# Sequence replacements in a minibinder modeled against a Moraxella YcgN protein

Target, a YcgN family cysteine cluster protein from Moraxella: MISDEMRPRFWENYCLDELTDAEWEALCDGCGACCLVKFLDDDDAKYTEYTDVACQLLNTKTGHCQNYAERQRFVPDCIRLTAQMMPQMLWLPRHCAYKRLYLGQGLPAWHRLLKGTQNHGAGFAKVSVAGRCVSELGMSDADIERRVVKWVKP

Starting binder, 94 residues: RVIRIRPAGREEEQEREAREIARELLRLGLAELSRYAPLPSAVSRIVSVEAERVRRDDRIVWAIILRDGDGRPVVRAVLDPREGELRFRRKVRA

This is the structural model for those sequences.
Amino acid sequence: MISDEMRPRFWENYCLDELTDAEWEALCDGCGACCLVKFLDDDDAKYTEYTDVACQLLNTKTGHCQNYAERQRFVPDCIRLTAQMMPQMLWLPRHCAYKRLYLGQGLPAWHRLLKGTQNHGAGFAKVSVAGRCVSELGMSDADIERRVVKWVKP
Amino acid sequence: RVIRIRPAGREEEQEREAREIARELLRLGLAELSRYAPLPSAVSRIVSVEAERVRRDDRIVWAIILRDGDGRPVVRAVLDPREGELRFRRKVRA
């Protein structure tokens, strides 16, 4: 299990449903954008409107989920993304590795897997929610509606 | 589903239009509203409309929520008077 190695360049050599759990998790860039509150149009994902309001479990300083393993216990409608869900998930952020690979696009140039490093390249700061969002706790519907942003795009 | 409307012009007229459209939504049959409700069975319990004026860059849009007797949202829409569009939507996080 400690040798649950990631196969060479797995993001371009295998379909999403062929990835190991380790490979699947490594694709996530950790931007936190999918944990932002958003308004979906079921007929057309291009009309998705993201806010800078984050799920209560998101650490707004790091952009990471604080209770990942038990997230659905506290946020029952939290979506657990799988390869089979991708046709229904075109509202995901434009930079999201899962969406890009599903659409036959490559990883973003700043992605750490392409760089071969532990940290992403400089372009990541433009898509990370760290330090750029506020918690949903205590917010009304009106508060959330006022926080639609343009820096996250589907 | 997009429902097209004609823009009403000035801001006060847009607020009246948003309220009128929200009332028109309440007059829609259960079948039409049920297509846009996350819980279709709740549509028969809608008793109110709420329209919130929201500034977005260079325009005003109206966020519309149809609620039941307990104040729970049943149907959400946004009215963009400049584009003449009423779009139904769902609030999601994850």

The modeled site centered on the target strand V37 to L40 and the acidic loop D41 to D43. It extended to target E49, the target helix spanning D141 to R146, and the target loop bearing V148 and K150. The binder's sixth strand paired with the target strand, while neighboring binder strands faced the helix. Below, target residues are labeled as such, and all others belong to the binder.

All structures and outcomes were computed, not measured, with the effect of each change inferred from how a structure prediction model rated the interface. Each step was built on and compared with the parent sequence, the best design up to that point.

## The pairing strand and its neighbors

In step 1, R89->N/R93->Y was computed to be unfavorable. Both arginines had formed salt bridges, R89 with target E49 and E145, and R93 with target D77 and E136. N89 retained only the packing against target F39, and Y93 kept its contact with target V37 but offered target E136 a neutral hydrogen bond. Losing positive charge over these acids probably mattered, although the two replacements could not be separated.

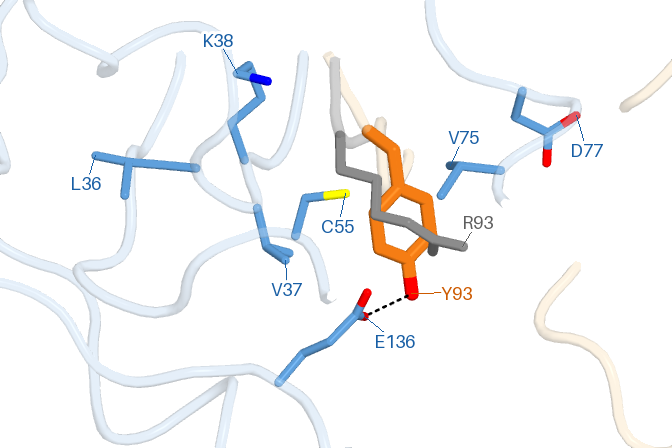
R93->Y near target V37, D77 and E136, with the old side chain in gray, the new one in orange and target residues in blue. Each close-up shows one of several predicted models, with close polar atoms joined by dashes; the text follows the consensus of the predictions, so the two can differ.

Step 2, R90->K/R93->K/A94->K, also ranked worse. K90 reproduced the arginine's contacts, including the salt bridge to target D42. K93 still paired with target E136 but lost target D77 and C55, and K94 exchanged a backbone hydrogen bond to target C34 for packing on target I79. Conserving the charges was not enough, and the contacts pointed more toward the chain end than toward position 90.

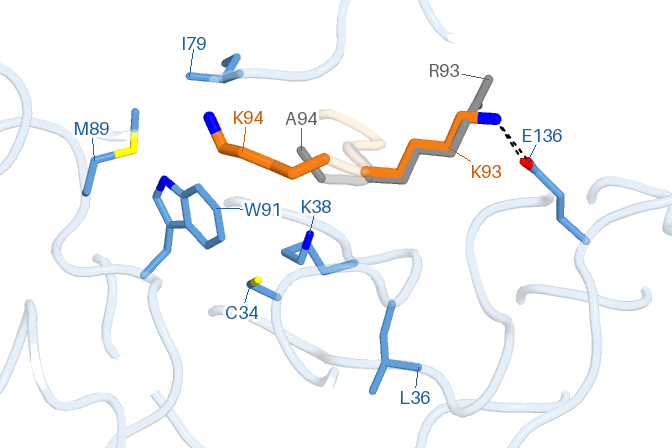
R93->K/A94->K with target C34, K38, I79 and E136.

The single replacement K91->D in step 3 was predicted to impair binding. The lysine had laid its aliphatic stem across target V37 and F39 and paired its amine with target D141. Aspartate touched F39 alone. A short, acidic side chain presumably suited neither the hydrophobic patch nor the nearby carboxylate.

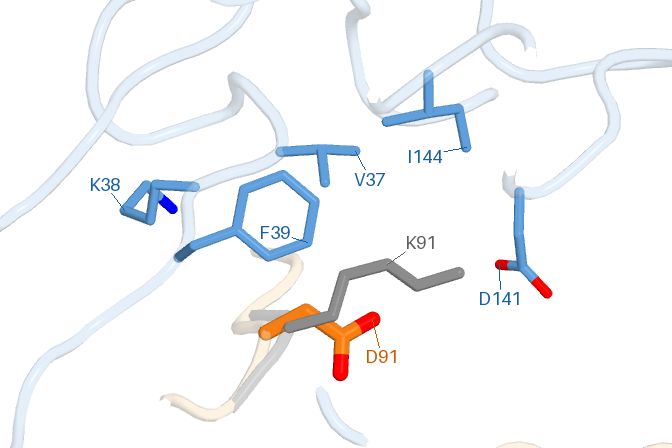
K91->D beside target V37, F39 and D141.

Step 4 introduced R90->G, which the calculation strongly disfavored. R90 had hydrogen-bonded to the backbone of target L40 and formed a salt bridge with target D42. With glycine, the binder could not be placed reliably. Removing the side chain eliminated the charge pair and may also have loosened the strand, since glycine is a poor sheet former.

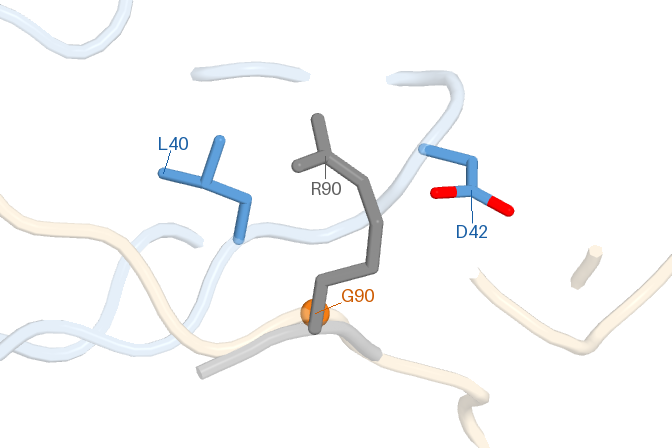
R90->G near target L40 and D42.

## The sheet face and flanking loops

In step 5, R76->Y/K91->I outperformed the parent sequence in silico and took its place. Both original residues had formed salt bridges with target D141. Y76 instead packed against target F39 and E145 and hydrogen-bonded to target E49, while I91 lay against target F39 and I144. R93 picked up a salt bridge to target D141. The pair plausibly gave F39 better hydrophobic cover while leaving the acid with a partner, but neither replacement was tested alone.

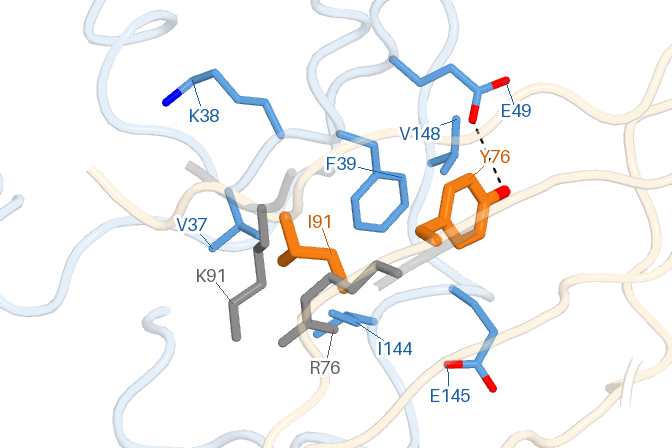
R76->Y/K91->I around target F39, E49, I144 and E145.

Y76->I/R90->F, in step 6, ranked far worse. I76 still touched target F39 but lost target E145 and the hydrogen bond to target E49. F90 preserved the backbone pairing without engaging target D42. The binder shifted, and the distant salt bridge from R56 to target E49 broke. Either loss of a polar side chain could have contributed.

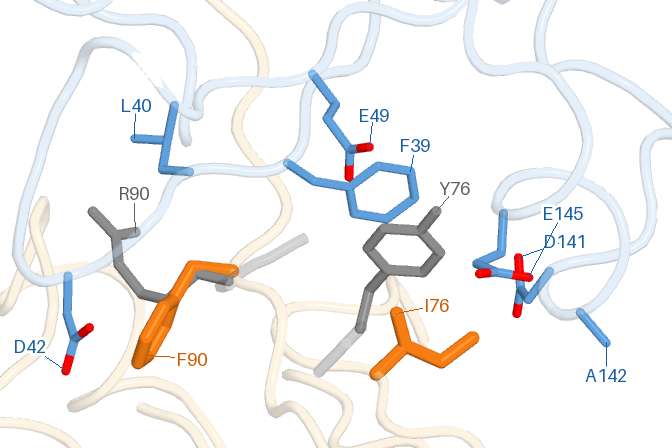
Y76->I/R90->F with target F39, L40, D42 and E49.

Step 7 combined R53->Q/A94->I and was computed to be highly unfavorable. In the parent sequence, R53 made a backbone hydrogen bond to target R146, and A94 made one to target K38 while resting against target C78. The variant had no dependable binding geometry. A branched residue might have crowded the chain end, but the cause remained unresolved.

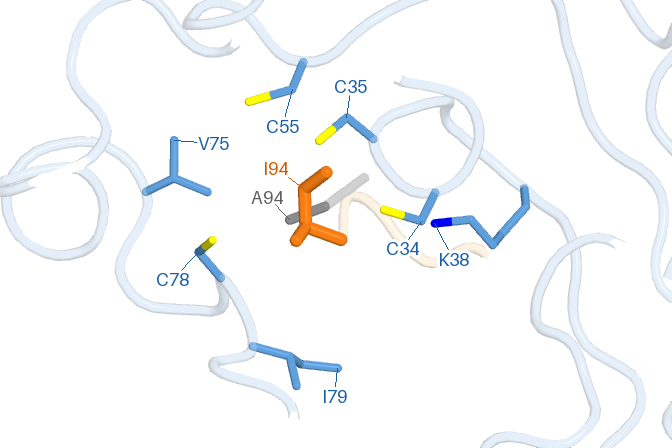
A94->I near target K38, C78 and I79.

P38->N in step 8 underperformed by a wide margin. The loop proline had only grazed target D42, whereas asparagine packed against it. Elsewhere, R56 and A63 lost their contacts with target E145. The local contacts did not explain so large a drop; proline may have been holding the binder's loop in shape.

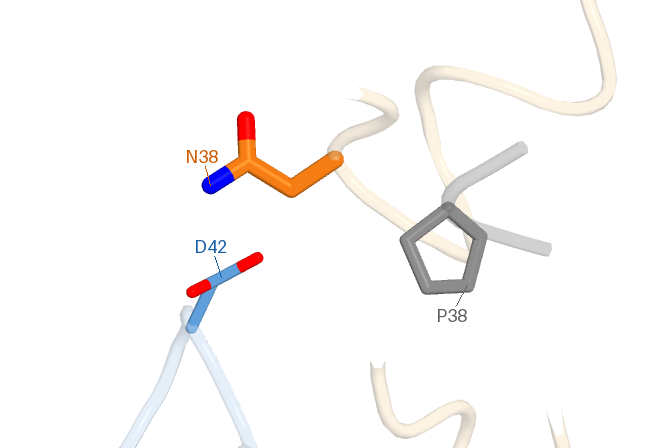
P38->N next to target D42.

In step 9, R90->Y/V92->I was predicted to impair binding severely. Y90 packed on target D42 but could not supply the salt bridge. I92 kept the valine's pairing with target K38 and its contact with target L40, and also reached target W91. The binder again moved and lost the link between R56 and target E49. The resemblance to step 6 suggested position 90 as a shared cause.

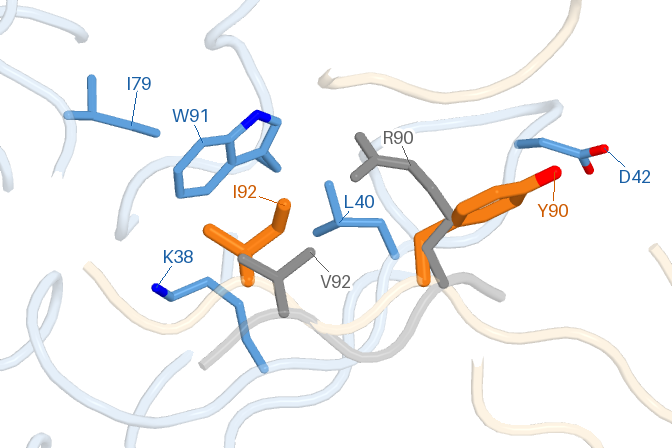
R90->Y/V92->I with target K38, L40, D42 and W91.

The calculation heavily disfavored step 10, R56->E/F88->Y. R56 had formed a salt bridge with target E49, hydrogen-bonded to the backbone of target E145 and packed on target V148, while F88 merely brushed target L40. No trustworthy placement emerged for the variant. Repulsion between E56 and the target glutamates was the likelier explanation, though a role for Y88 was not excluded.

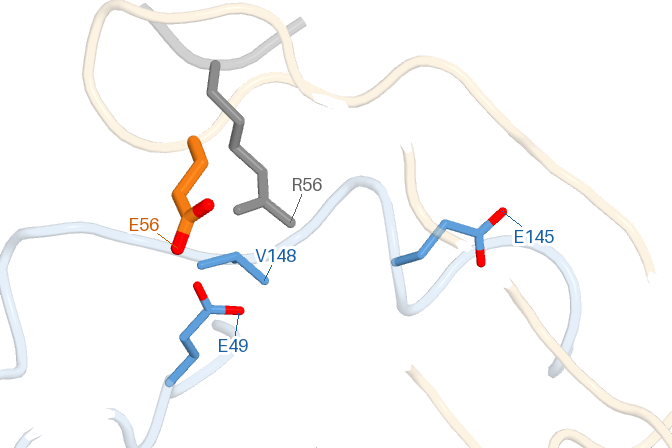
R56->E, overlaid on the earlier design's pose, with target E49, E145 and V148.

Step 11, R90->M, ranked much worse. Methionine maintained the backbone hydrogen bond to target L40 but made no contact with target D42, and the binder was displaced much as in steps 6 and 9. Because this replacement stood alone, it suggested that a long side chain was insufficient and that a polar interaction with D42 helped to fix the binder's position.

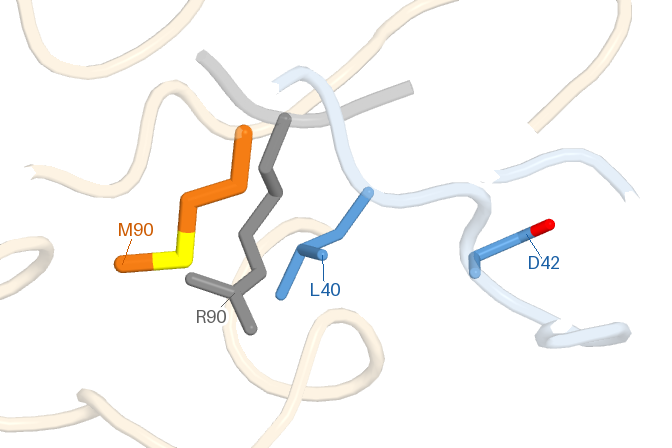
R90->M beside target L40 and D42.

## The helix-facing strands and interface rim

E52->V in step 12 was predicted to improve binding and was carried forward. The glutamate had formed a salt bridge with target R146, but it also sat close to the like charge of target E145. Valine packed against E145 instead. Relief of that repulsion, perhaps aided by valine's preference for strands, apparently outweighed the lost salt bridge.

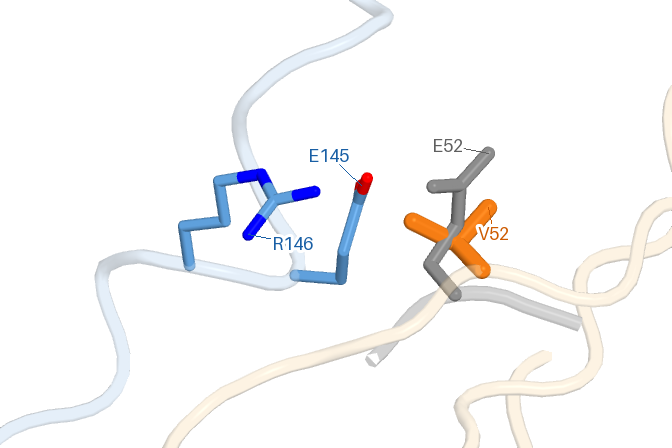
E52->V facing target E145 and R146.

Step 13, V52->A/I65->V/F88->K, was computed to be strongly unfavorable. V52 and I65 had both packed on target E145, and neither shorter replacement held a steady contact with the target. K88 gained packing and a backbone hydrogen bond with target D42, which phenylalanine had lacked. Thinner packing against the helix may have outweighed that gain, although the individual effects were unknown.

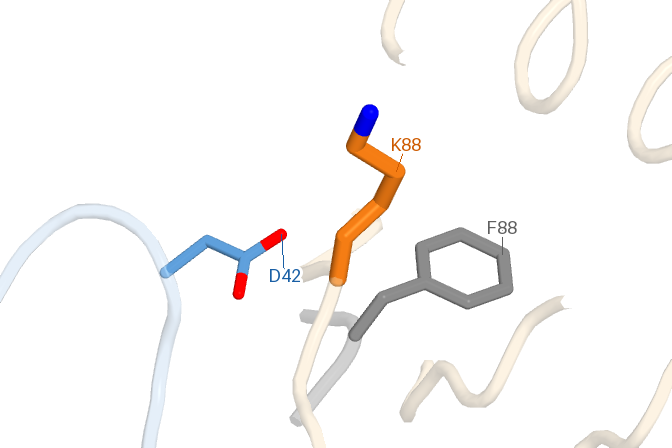
F88->K near target D42.

In step 14, R1->G/E17->V/I21->V ranked better and became the parent sequence. G1 kept the arginine's backbone hydrogen bond to target D43. Positions 17 and 21, in the binder's first helix, had no lasting target contact before or after. V52 moved from target E145 to target A142 and R146, and I65 moved to target D141. The contacts gave no clear reason for the gain, which may have arisen indirectly through the binder's fold.

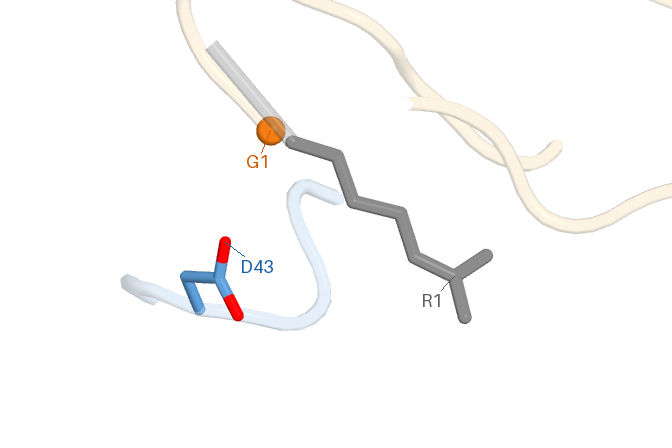
R1->G beside target D43.

V52->Y/R93->K, in step 15, underperformed badly in silico. Y52 kept target A142 but traded target R146 for target E145. K93 still packed on target V37, yet lost the arginine's salt bridges to target E136 and D141. As in step 2, lysine seemed less able than the broad guanidinium group to span separate acids, though the bulky tyrosine could also have been responsible.

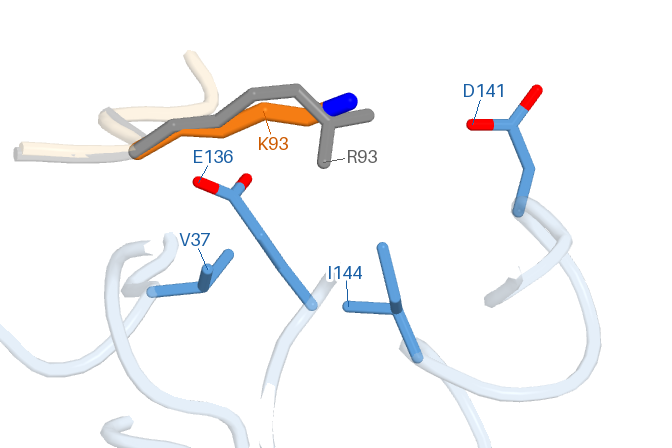
R93->K with target V37, E136 and D141.

Step 16, R90->H, was computed to be essentially neutral, and the parent sequence was retained. Histidine preserved the backbone pairing with target L40, packed against that residue, and hydrogen-bonded to target D42 in place of the salt bridge. Set against the earlier variants, this implied that position 90 needed a well-placed polar contact with D42 more than a full positive charge.

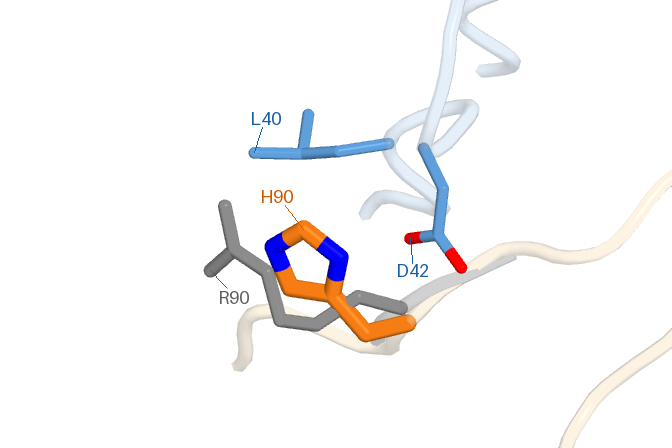
R90->H near target L40 and D42.

In step 17, D57->V/R89->E was sharply disfavored by the calculation. V57 packed along target V148, V149 and K150 but gave up the salt bridge to K150. E89 stayed on target F39, but now placed a negative charge beside target E49 and E145, the former salt-bridge partners of R89. This charge reversal was the more obvious liability, although it was not isolated.

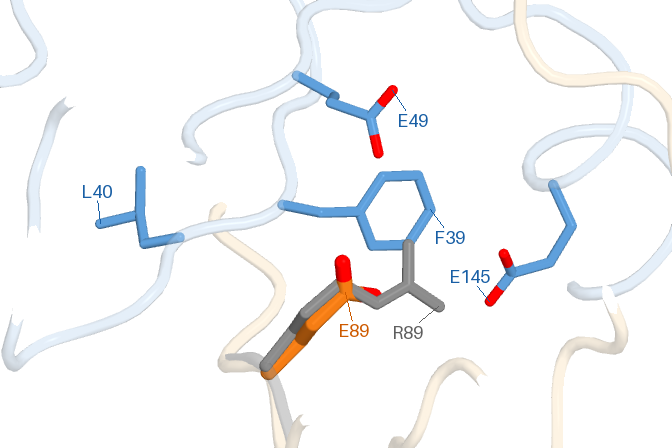
R89->E with target F39, E49 and E145.

## The assembled interface

The best design came from step 14 and carried R1->G/E17->V/I21->V/E52->V/R76->Y/K91->I. It ranked far better than the starting binder, and its interface was predicted with confidence.

Its sequence was: GVIRIRPAGREEEQERVAREVARELLRLGLAELSRYAPLPSAVSRIVSVEAVRVRRDDRIVWAIILRDGDGRPVVYAVLDPREGELRFRRIVRA

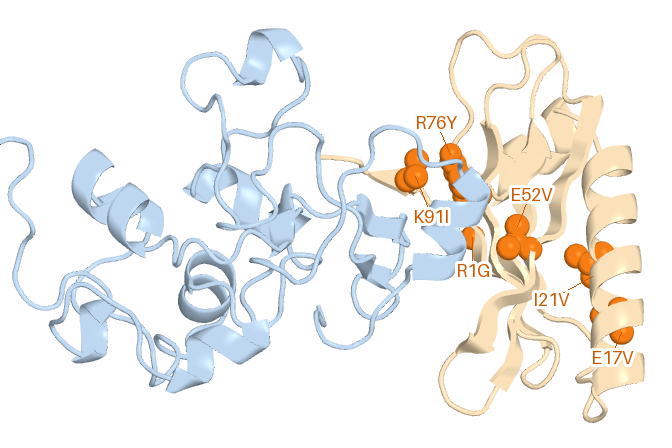
The whole final complex, with the target in pale blue, the binder in pale orange and side chains that differ from the start as orange spheres.

The predictions favored a binder that paired its backbone with target L40 and K38 through positions 90 and 92, and covered target V37 and F39 with largely hydrophobic side chains, here Y76 and I91 introduced together. Position 90 favored arginine or histidine in polar contact with target D42. Against the target helix, valine was preferred to glutamate at position 52, with A63 and I65 completing the packing.

Around this core, the favored designs met the target's acids with arginines: R56 and R89 at target E49, R89 also at target E145, and R93 at target E136 and D141. The evidence for these came from combined replacements, as did that for D57 opposite target K150. R67 and R87 paired with target D141 and D41, respectively, but were never varied.

The calculations argued against glycine or methionine at 90, aspartate at 91 and asparagine in place of P38. With less certainty, they also disfavored acidic residues at 56 or 89, phenylalanine or tyrosine at 90, lysine at 93, larger residues at 94, and trimming the side chains that faced the target helix.